# Antibody Fv variants against a PemK-like protein

This site on a PemK-like protein from Alphaproteobacteria asks a binder to handle mixed chemistry. Acidic and basic side chains lie close together, so a charge that attracts one may repel another. A loop also offers both backbone hydrogen-bonding groups and nonpolar surface. Nothing here is measured experimentally: structures and binding effects alike are computed.

Target sequence: MAIREHPAQGTILVCDFDSSFKVPEMVKSRCVVVLSPKISGRPGLCTVVCLSTTDPDPVMSYHCRLDIDPPLPKPWMSSGVWVKGDMLYTVGFHRLNLLRLGKDRVGKRLYRWDTLAADQMQEVNACVLNGLGLGRLTRHL

Starting Fv: VH: QVQLVQSGAEVKKPGASVKVSCKASGYTESLKVYHWVRQAPGQGLEWMGYIEAKSGYEKYNEKFKGKATMTSDTSASTAYMELSSLRSDDTAVYYCARTLQVYVGMQYWGQGTTVTVSS VL: DIVMTQSPSTLSASVGDRVTITCKASQSVNYDLAWYQQKPGKAPKLLISDADYLESGVPSRFSGSGSGTEFTLTISSLQPDDFATYFCQQYNALPLTFGQGTKLEIK

Predicted starting complex, target first:
């Protein structure tokens, strides 16, 4: 279930934010998007940005809404999600699990392997830059 | 080039409703959002809310919740805004604008639709 | 809501003058500020985004500066075509909000 190799940028995964994380940090298991590329000489680490199915209040420039197709499965059950561009984490692979999609016609477990579209990744990157106070760089994406 | 063409001027009595349209043409495939902006006579600009062109997700300025209803028809490349229970202070020019995302300057504007509410 | 306050409300100037319009935000908006020009009966025209980025097709006599809570729009040498109303607008947080406008009039 935990990933063993660095996934492509834009892959949706499940991140386990265990008891070491406390509110207002991200807690529990959450969907995340892979931000970092695979980097030679840096094994076992991945930088991710958190997703939420809850509308932010207020909505800030570091929030963007994505339509996810196919929709996120149980327990999230959503075709729309918010990127929380202020919530970046570099975590070990042991916290990151493939997103389960159910089973195929012969009972084999399916996982989400596809990445966000290029235009969606540009929105994610813009949210992250805004969350870092680097919004002026978004015109270069 | 991107163009936004709005429906024509409307004169309404108090209590009526009006539906304003905003038809987009040109390179609109990357433009995620329609904004609606109000300008009362001799006044400044007031953001009313946005709608996502594809998903139909709506976000309203709290001031206009219950007054305005935004919809989008993706197949017609058209957004709509309906104003209900019109009062004289709803008299204004209503603009649509489009952007790639919510948090950028509004580059593309419709010509505006004048709605006049009088008894 | 983030309140955007412009000064002055009205500015009288002559062709060739250097003019400056100020916009204050009630809380930091970082660099998330646009300037618009509006002529009577017309839609607003985007001049500047990100506080200081001049939009394509906008004359180089227009410039913006500032960050956080204080911003300026400067016209270095006023031309006849520049007599209009100018609005600032923040896009750091919803609701999006505009300044009340500055009317630039011929002296």
């Amino acid at each position: 279930m935990a990933i063993r190799e660095h996934p492509a940028q834009g892959t949706i995964l499940v991140c386990d934010f265990d008891s070491s994380f406390k509110v207002p940090e991200m807690v529990k298991s959450r969907c995340v998007v892979v931000l970092s590329p695979k980097i030679s000489g840096r094994p076992g680490l991945c930088t991710v940005v958190c997703l939420s199915t809850t509308d932010p209040d207020p909505v800030m420039s570091y929030h963007c809404r994505l339509d996810i197709d196919p929709p996120l499965p149980k327990p999230w059950m959503s075709s729309g999600v918010w990127v929380k561009g202020d919530m970046l984490y570099t975590v070990g692979f042991h916290r990151l699990n493939l997103l389960r999609l159910g089973k195929d016609r012969v009972g084999k477990r399916l996982y989400r392997w596809d990445t966000l579209a290029a235009d969606q990744m540009q929105e994610v990157n813009a949210c992250v830059l805004n969350g870092l106070g680097l919004g002026r760089l978004t015109r270069h994406l | 080039q991107v163009q936004l063409v709005q429906s024509g001027a409307e004169v309404k009595k108090p209590g009526a409703s009006v539906k304003v349209s905003c038809k987009a043409s040109g390179y609109t495939e990357s433009l995620k959002v329609y904004h609606w902006v109000r300008q009362a006579p001799g006044q400044g600009l007031e953001w009313m809310g946005y709608i996502e062109a594809k998903s139909g997700y709506e976000k309203y300025n709290e001031k206009f919740k219950g007054k305005a209803t935004m919809t989008s028809d993706t197949s017609a490349s058209t957004a709509y805004m309906e104003l209900s229970s019109l009062r004289s202070d709803d008299t204004a020019v209503y603009y649509c604008a489009r952007t790639l995302q919510v948090y950028v300057g509004m580059q593309y504007w419709g010509q505006g639709t004048t709605v006049t509410v009088s008894s | 809501d983030i309140v955007m306050t412009q000064s002055p409300s009205t500015l009288s100037a002559s062709v060739g003058d250097r003019v400056t319009i100020t916009c204050k935000a009630s809380q930091s908006v970082n660099y998330d500020l646009a300037w618009y020009q509006q002529k009577p009966g017309k839609a607003p025209k985007l001049l500047i985004s990100d506080a200081d980025y001049l939009e394509s097709g906008v004359p180089s006599r227009f410039s913006g500066s500032g960050s956080g809570t204080e911003f300026t729009l400067t016209i270095s040498s006023l031309q006849p075509d520049d007599f209009a109303t100018y609005f600032c607008q923040q896009y750091n947080a919803l609701p999006l909000t505009f300044g009340q406008g500055t009317k630039l009039e011929i002296k």

Binder residues are marked HC (heavy chain) or LC (light chain), and unmarked residues belong to the target. Numbering is sequential along each chain. Each variant makes one swap in the running best, initially the starting Fv, and is compared with it.

## LC Asp32Asn

LC Asp32, in CDR-L1, only grazes the target's Ser61. Swapping it for asparagine is predicted to improve binding, and this variant becomes the running best. The amide hydrogen-bonds to Ser61 and Asn130, while LC Asn92 gains a further bond to Ser61. Asparagine probably suits this spot because its side chain can donate hydrogen bonds as well as accept them.

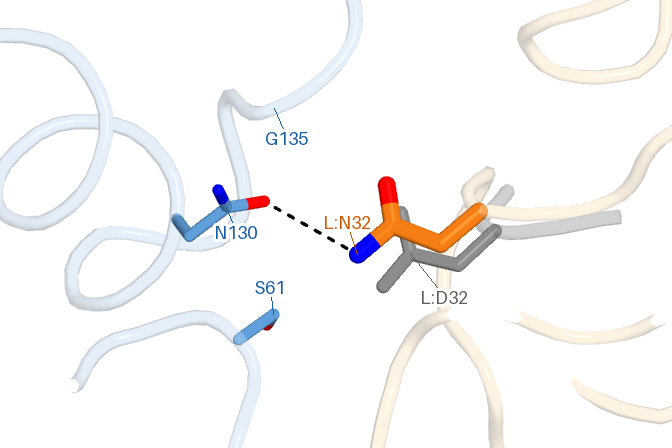
LC Asp32Asn beside Ser61, Asn130 and Gly135, with the old side chain gray, the new one orange and target residues blue. Each close-up shows one of several predicted models, with close polar atoms joined by dashes; a bond that most other predictions lack is treated as absent in the text.

## LC Asn92Met

In CDR-L3, LC Asn92 hydrogen-bonds to Ser61 through both backbone and side chain. Methionine leaves predicted binding about the same and is not kept. It retains the backbone bond and rests against Met60 and Tyr62, but the side-chain bond goes, as does the bond from HC Tyr57 to Asp55. Added packing may offset the polar losses.

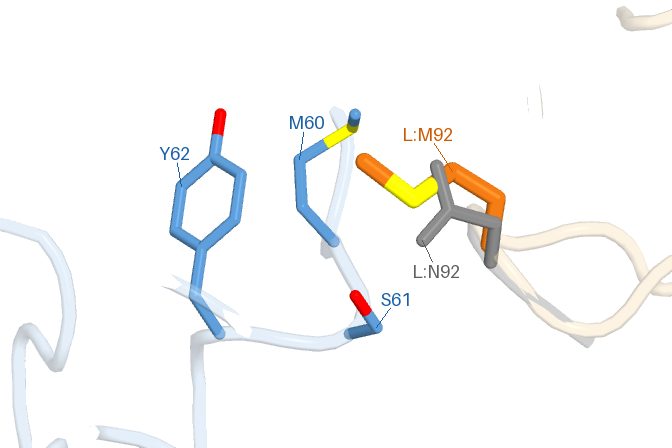
LC Asn92Met with target Met60, Ser61 and Tyr62.

## HC Ser55Asp

HC Ser55, in CDR-H2, makes only glancing contact with Arg65 and Asp67. Aspartate brings a predicted loss, so serine stays. The new carboxylate forms a salt bridge with Arg65 but also sits near Asp67. That repulsion plausibly outweighs the bridge, even though HC Glu52 is no longer close to Asp67.

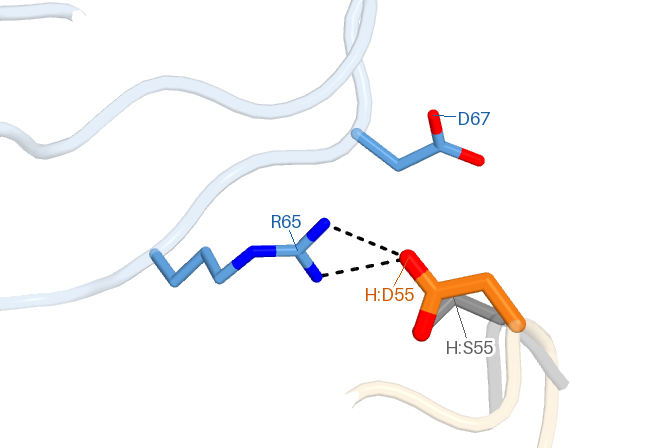
HC Ser55Asp with target Arg65 and Asp67.

## LC Tyr53Asp

The ring of LC Tyr53, in CDR-L2, lies against Arg139 on a target helix. With aspartate, predicted binding is far weaker, and the swap is dropped. LC Asp53 touches Arg139 and forms a salt bridge with it. LC Asp52 also pairs with that arginine, while LC Asp50 loses its hold on it. Crowded acids seem a poor substitute for a broad aromatic face.

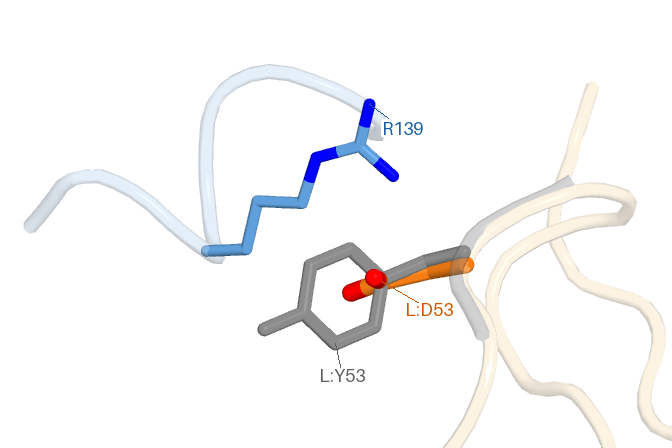
LC Tyr53Asp with target Arg139.

## LC Asp50Gln

LC Asp50, also in CDR-L2, contacts Arg136 and Arg139 and forms a salt bridge with the latter. Glutamine is predicted to be tolerated, without a gain, and is not carried forward. It keeps only the Arg136 contact, while HC Tyr103 gains a hydrogen bond to the Val59 backbone. The salt bridge appears dispensable, or its loss is compensated.

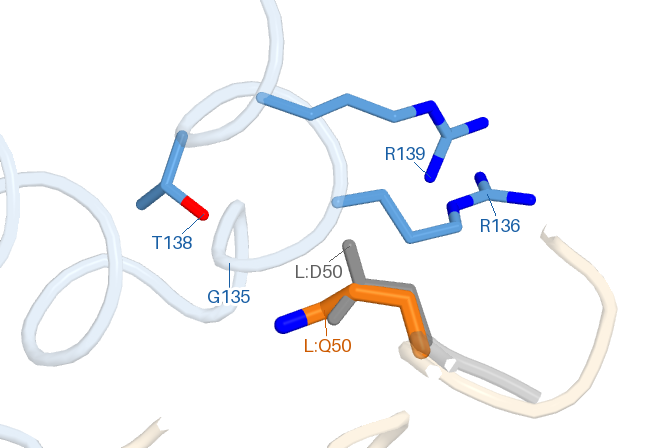
LC Asp50Gln with target Gly135, Arg136, Thr138 and Arg139.

## HC Glu52Val

In CDR-H2, HC Glu52 pairs with Arg65 but lies near the like-charged Asp67. Valine makes little predicted difference, so the running best stands. It has no steady target contact, and losing attraction and repulsion together may balance out. Elsewhere, HC Lys32 shifts its hydrogen bond from the backbone of Arg65 to that of Asp119 and stops packing against Glu123. HC Tyr57 loses its bond to Asp55.

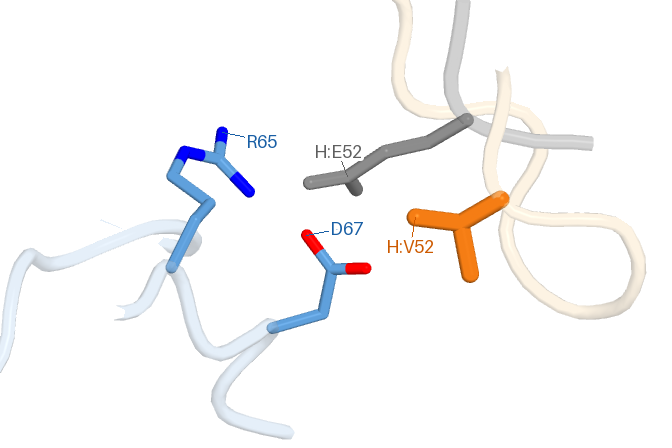
HC Glu52Val with target Arg65 and Asp67.

## LC Tyr53Trp

LC Tyr53, resting on Arg139, is here swapped for tryptophan. Predicted binding holds level, and tyrosine stays. The indole covers the same arginine. Together with the aspartate result, this suggests that the position needs a broad ring more than tyrosine in particular.

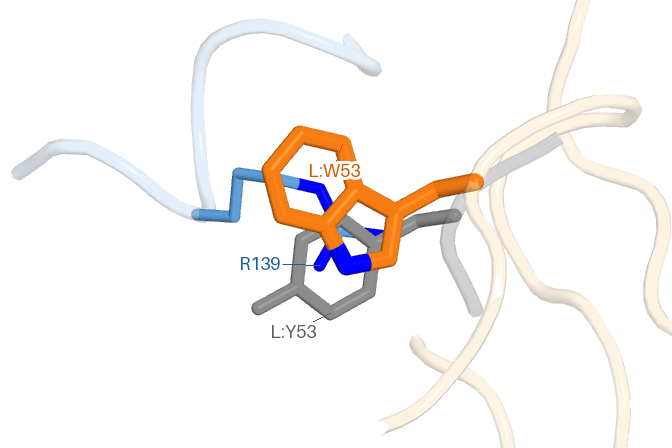
LC Tyr53Trp with target Arg139.

## HC Tyr57His

HC Tyr57, in CDR-H2, hydrogen-bonds to Asp55 and leans on Arg65 and Trp82. Histidine is predicted to be neutral and is not kept. It touches and hydrogen-bonds to Arg65, which loses its bonds to HC Lys32 and HC Glu52. That glutamate now lies near Glu123 instead of Asp67. HC Lys59 reaches Trp82 and HC Gln101 bonds to Thr138, so the rearrangement may repay what is lost.

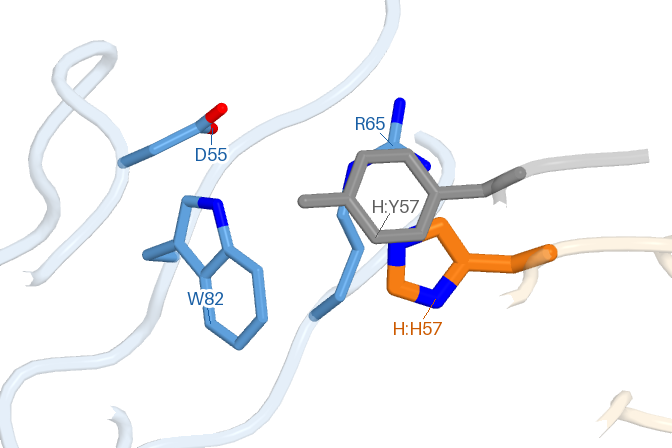
HC Tyr57His with target Asp55, Arg65 and Trp82.

## LC Asn92Trp

LC Asn92, with its backbone and side-chain bonds to Ser61, becomes tryptophan. There is no clear predicted gain or loss, and asparagine remains. The ring spreads over Met60, Ser61 and Tyr62, and the backbone bond survives. Ser61 loses its side-chain partners at this position and at LC Asn32, which probably cancels the benefit of wider packing.

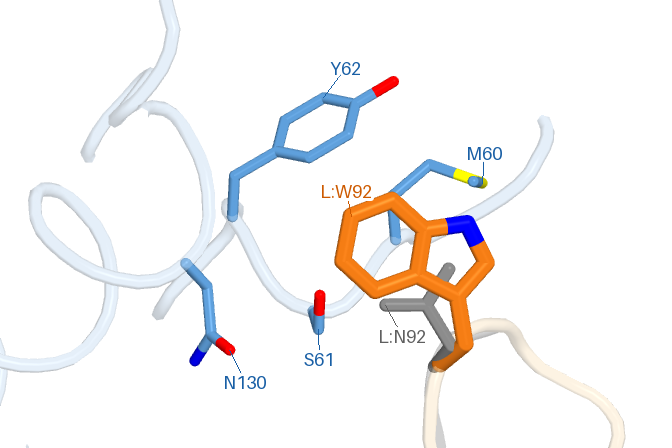
LC Asn92Trp with target Met60, Ser61, Tyr62 and Asn130.

## HC Gln101Arg

HC Gln101, in CDR-H3, just brushes Ala126 on a target helix. Arginine is predicted to be advantageous and joins LC Asn32 in the running best. It lies along Glu123 and Ala126 and forms a salt bridge with Glu123. Its reach and charge likely outweigh the loss of hydrogen bonds from HC Lys32 to the Arg65 backbone and from HC Tyr57 to Asp55.

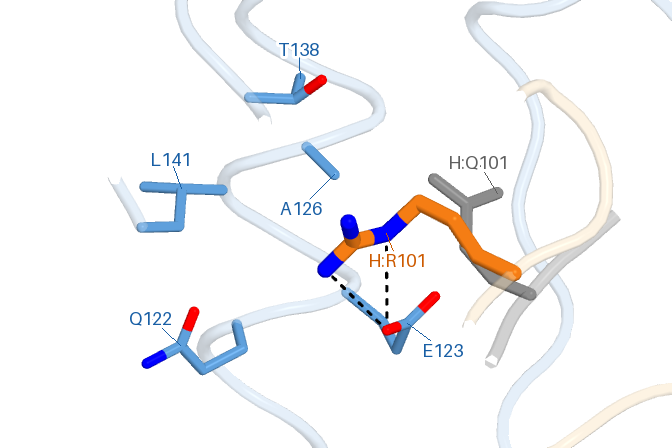
HC Gln101Arg with target Gln122, Glu123, Ala126, Thr138 and Leu141.

## HC Tyr103Phe

Further along CDR-H3, HC Tyr103 sits against Met60 and Ser61 and hydrogen-bonds to the Met60 backbone. Predicted binding is stronger with phenylalanine, which is carried into the running best. The ring gives up that bond but now contacts Val59 as well, and HC Tyr57 regains its bond to Asp55. Without the hydroxyl, the ring may settle better onto the loop's nonpolar surface.

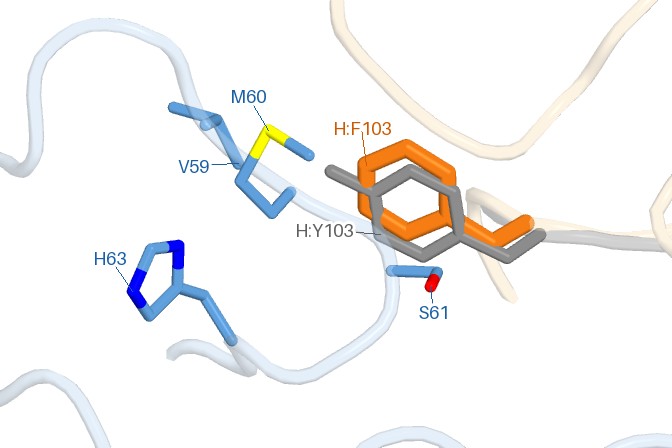
HC Tyr103Phe with target Val59, Met60, Ser61 and His63.

## LC Asn92Leu

Leucine replaces LC Asn92, still bonded to Ser61 through backbone and side chain. Predicted binding scarcely changes, and the swap is set aside. Leucine keeps the backbone bond and meets Met60, while LC Asn32 loses its bonds to Ser61 and Asn130. Again, nonpolar contact seems to trade evenly against the polar network.

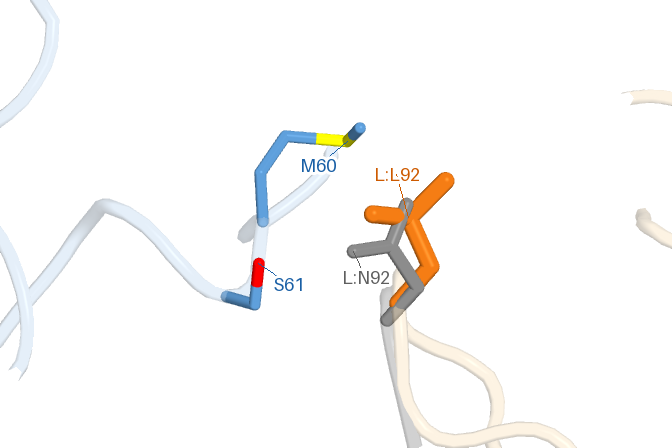
LC Asn92Leu with target Met60 and Ser61.

## HC Lys32Arg

In the running best, HC Lys32 of CDR-H1 hardly reaches Glu123. Arginine has no appreciable predicted effect, so lysine stays. The new side chain does pack against Glu123 and form a salt bridge, but this may add little because HC Arg101 already pairs with that acid.

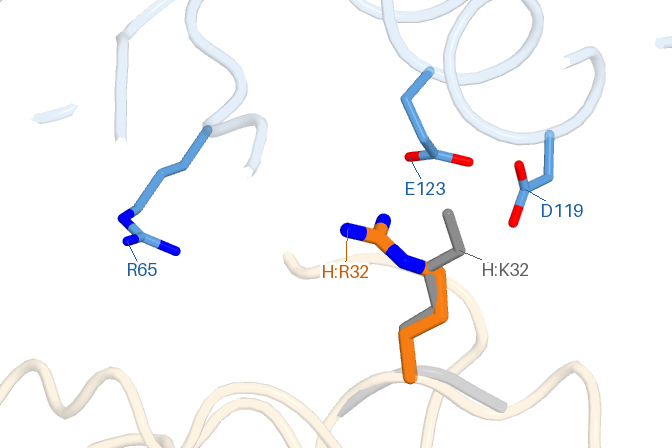
HC Lys32Arg with target Arg65, Asp119 and Glu123.

## HC Tyr57Asn

HC Tyr57, bonded to Asp55 and touching Arg65 and Trp82, is swapped for asparagine. Predicted binding is comparable, leaving the running best unchanged. Asparagine contacts Arg65 and hydrogen-bonds to Asp67, while HC Glu52 loses its bridge to Arg65. HC Lys59 forms a salt bridge with Asp55 and meets Trp82, apparently filling in for tyrosine.

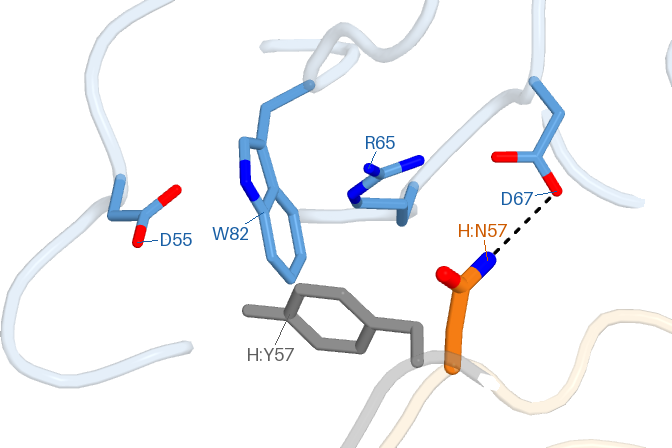
HC Tyr57Asn with target Asp55, Arg65, Asp67 and Trp82.

## HC Tyr34Phe

HC Tyr34, in CDR-H1, has no consistent contact with the target. Phenylalanine is predicted to be tolerated without benefit and is not kept. It makes no lasting contact either, which likely explains the indifference.

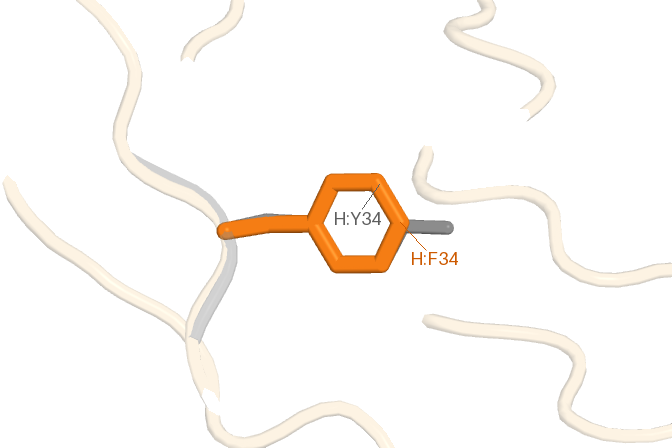
Close-up of HC Tyr34Phe, with no target residue near enough to draw.

## LC Asp32Asn, HC Gln101Arg and HC Tyr103Phe together

The best design overall carries these three swaps. Its predicted binding is far stronger than that of the starting Fv, and its interface is modelled with confidence.

Final Fv: VH: QVQLVQSGAEVKKPGASVKVSCKASGYTESLKVYHWVRQAPGQGLEWMGYIEAKSGYEKYNEKFKGKATMTSDTSASTAYMELSSLRSDDTAVYYCARTLRVFVGMQYWGQGTTVTVSS VL: DIVMTQSPSTLSASVGDRVTITCKASQSVNYNLAWYQQKPGKAPKLLISDADYLESGVPSRFSGSGSGTEFTLTISSLQPDDFATYFCQQYNALPLTFGQGTKLEIK

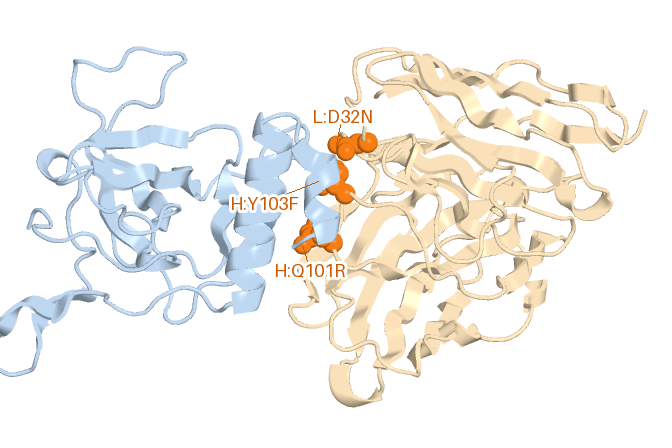
The whole final complex, with the target pale blue, the binder pale orange and side chains that differ from the start as orange spheres.

## What this target wants from a binder

Along the target's Val59–Ser61 loop, the predictions favor a nonpolar ring at HC position 103 and an amide at LC position 32 linking Ser61 to Asn130. LC Asn92 and LC Leu94 hold the loop backbone to backbone, and the larger nonpolar side chains tried at LC position 92 add no predicted benefit.

On the helical surface, they favor a long, positive side chain at HC position 101 for Glu123 and an aromatic one at LC position 53 for Arg139. LC position 50 and HC positions 32, 34, 52 and 57 accept the alternatives tried.

The predictions argue against aspartate in place of the ring at LC position 53, and against aspartate at HC position 55, beside Asp67. Each forms a salt bridge yet is predicted to impair binding, so a new charge is best judged by its neighbours and by the packing it replaces.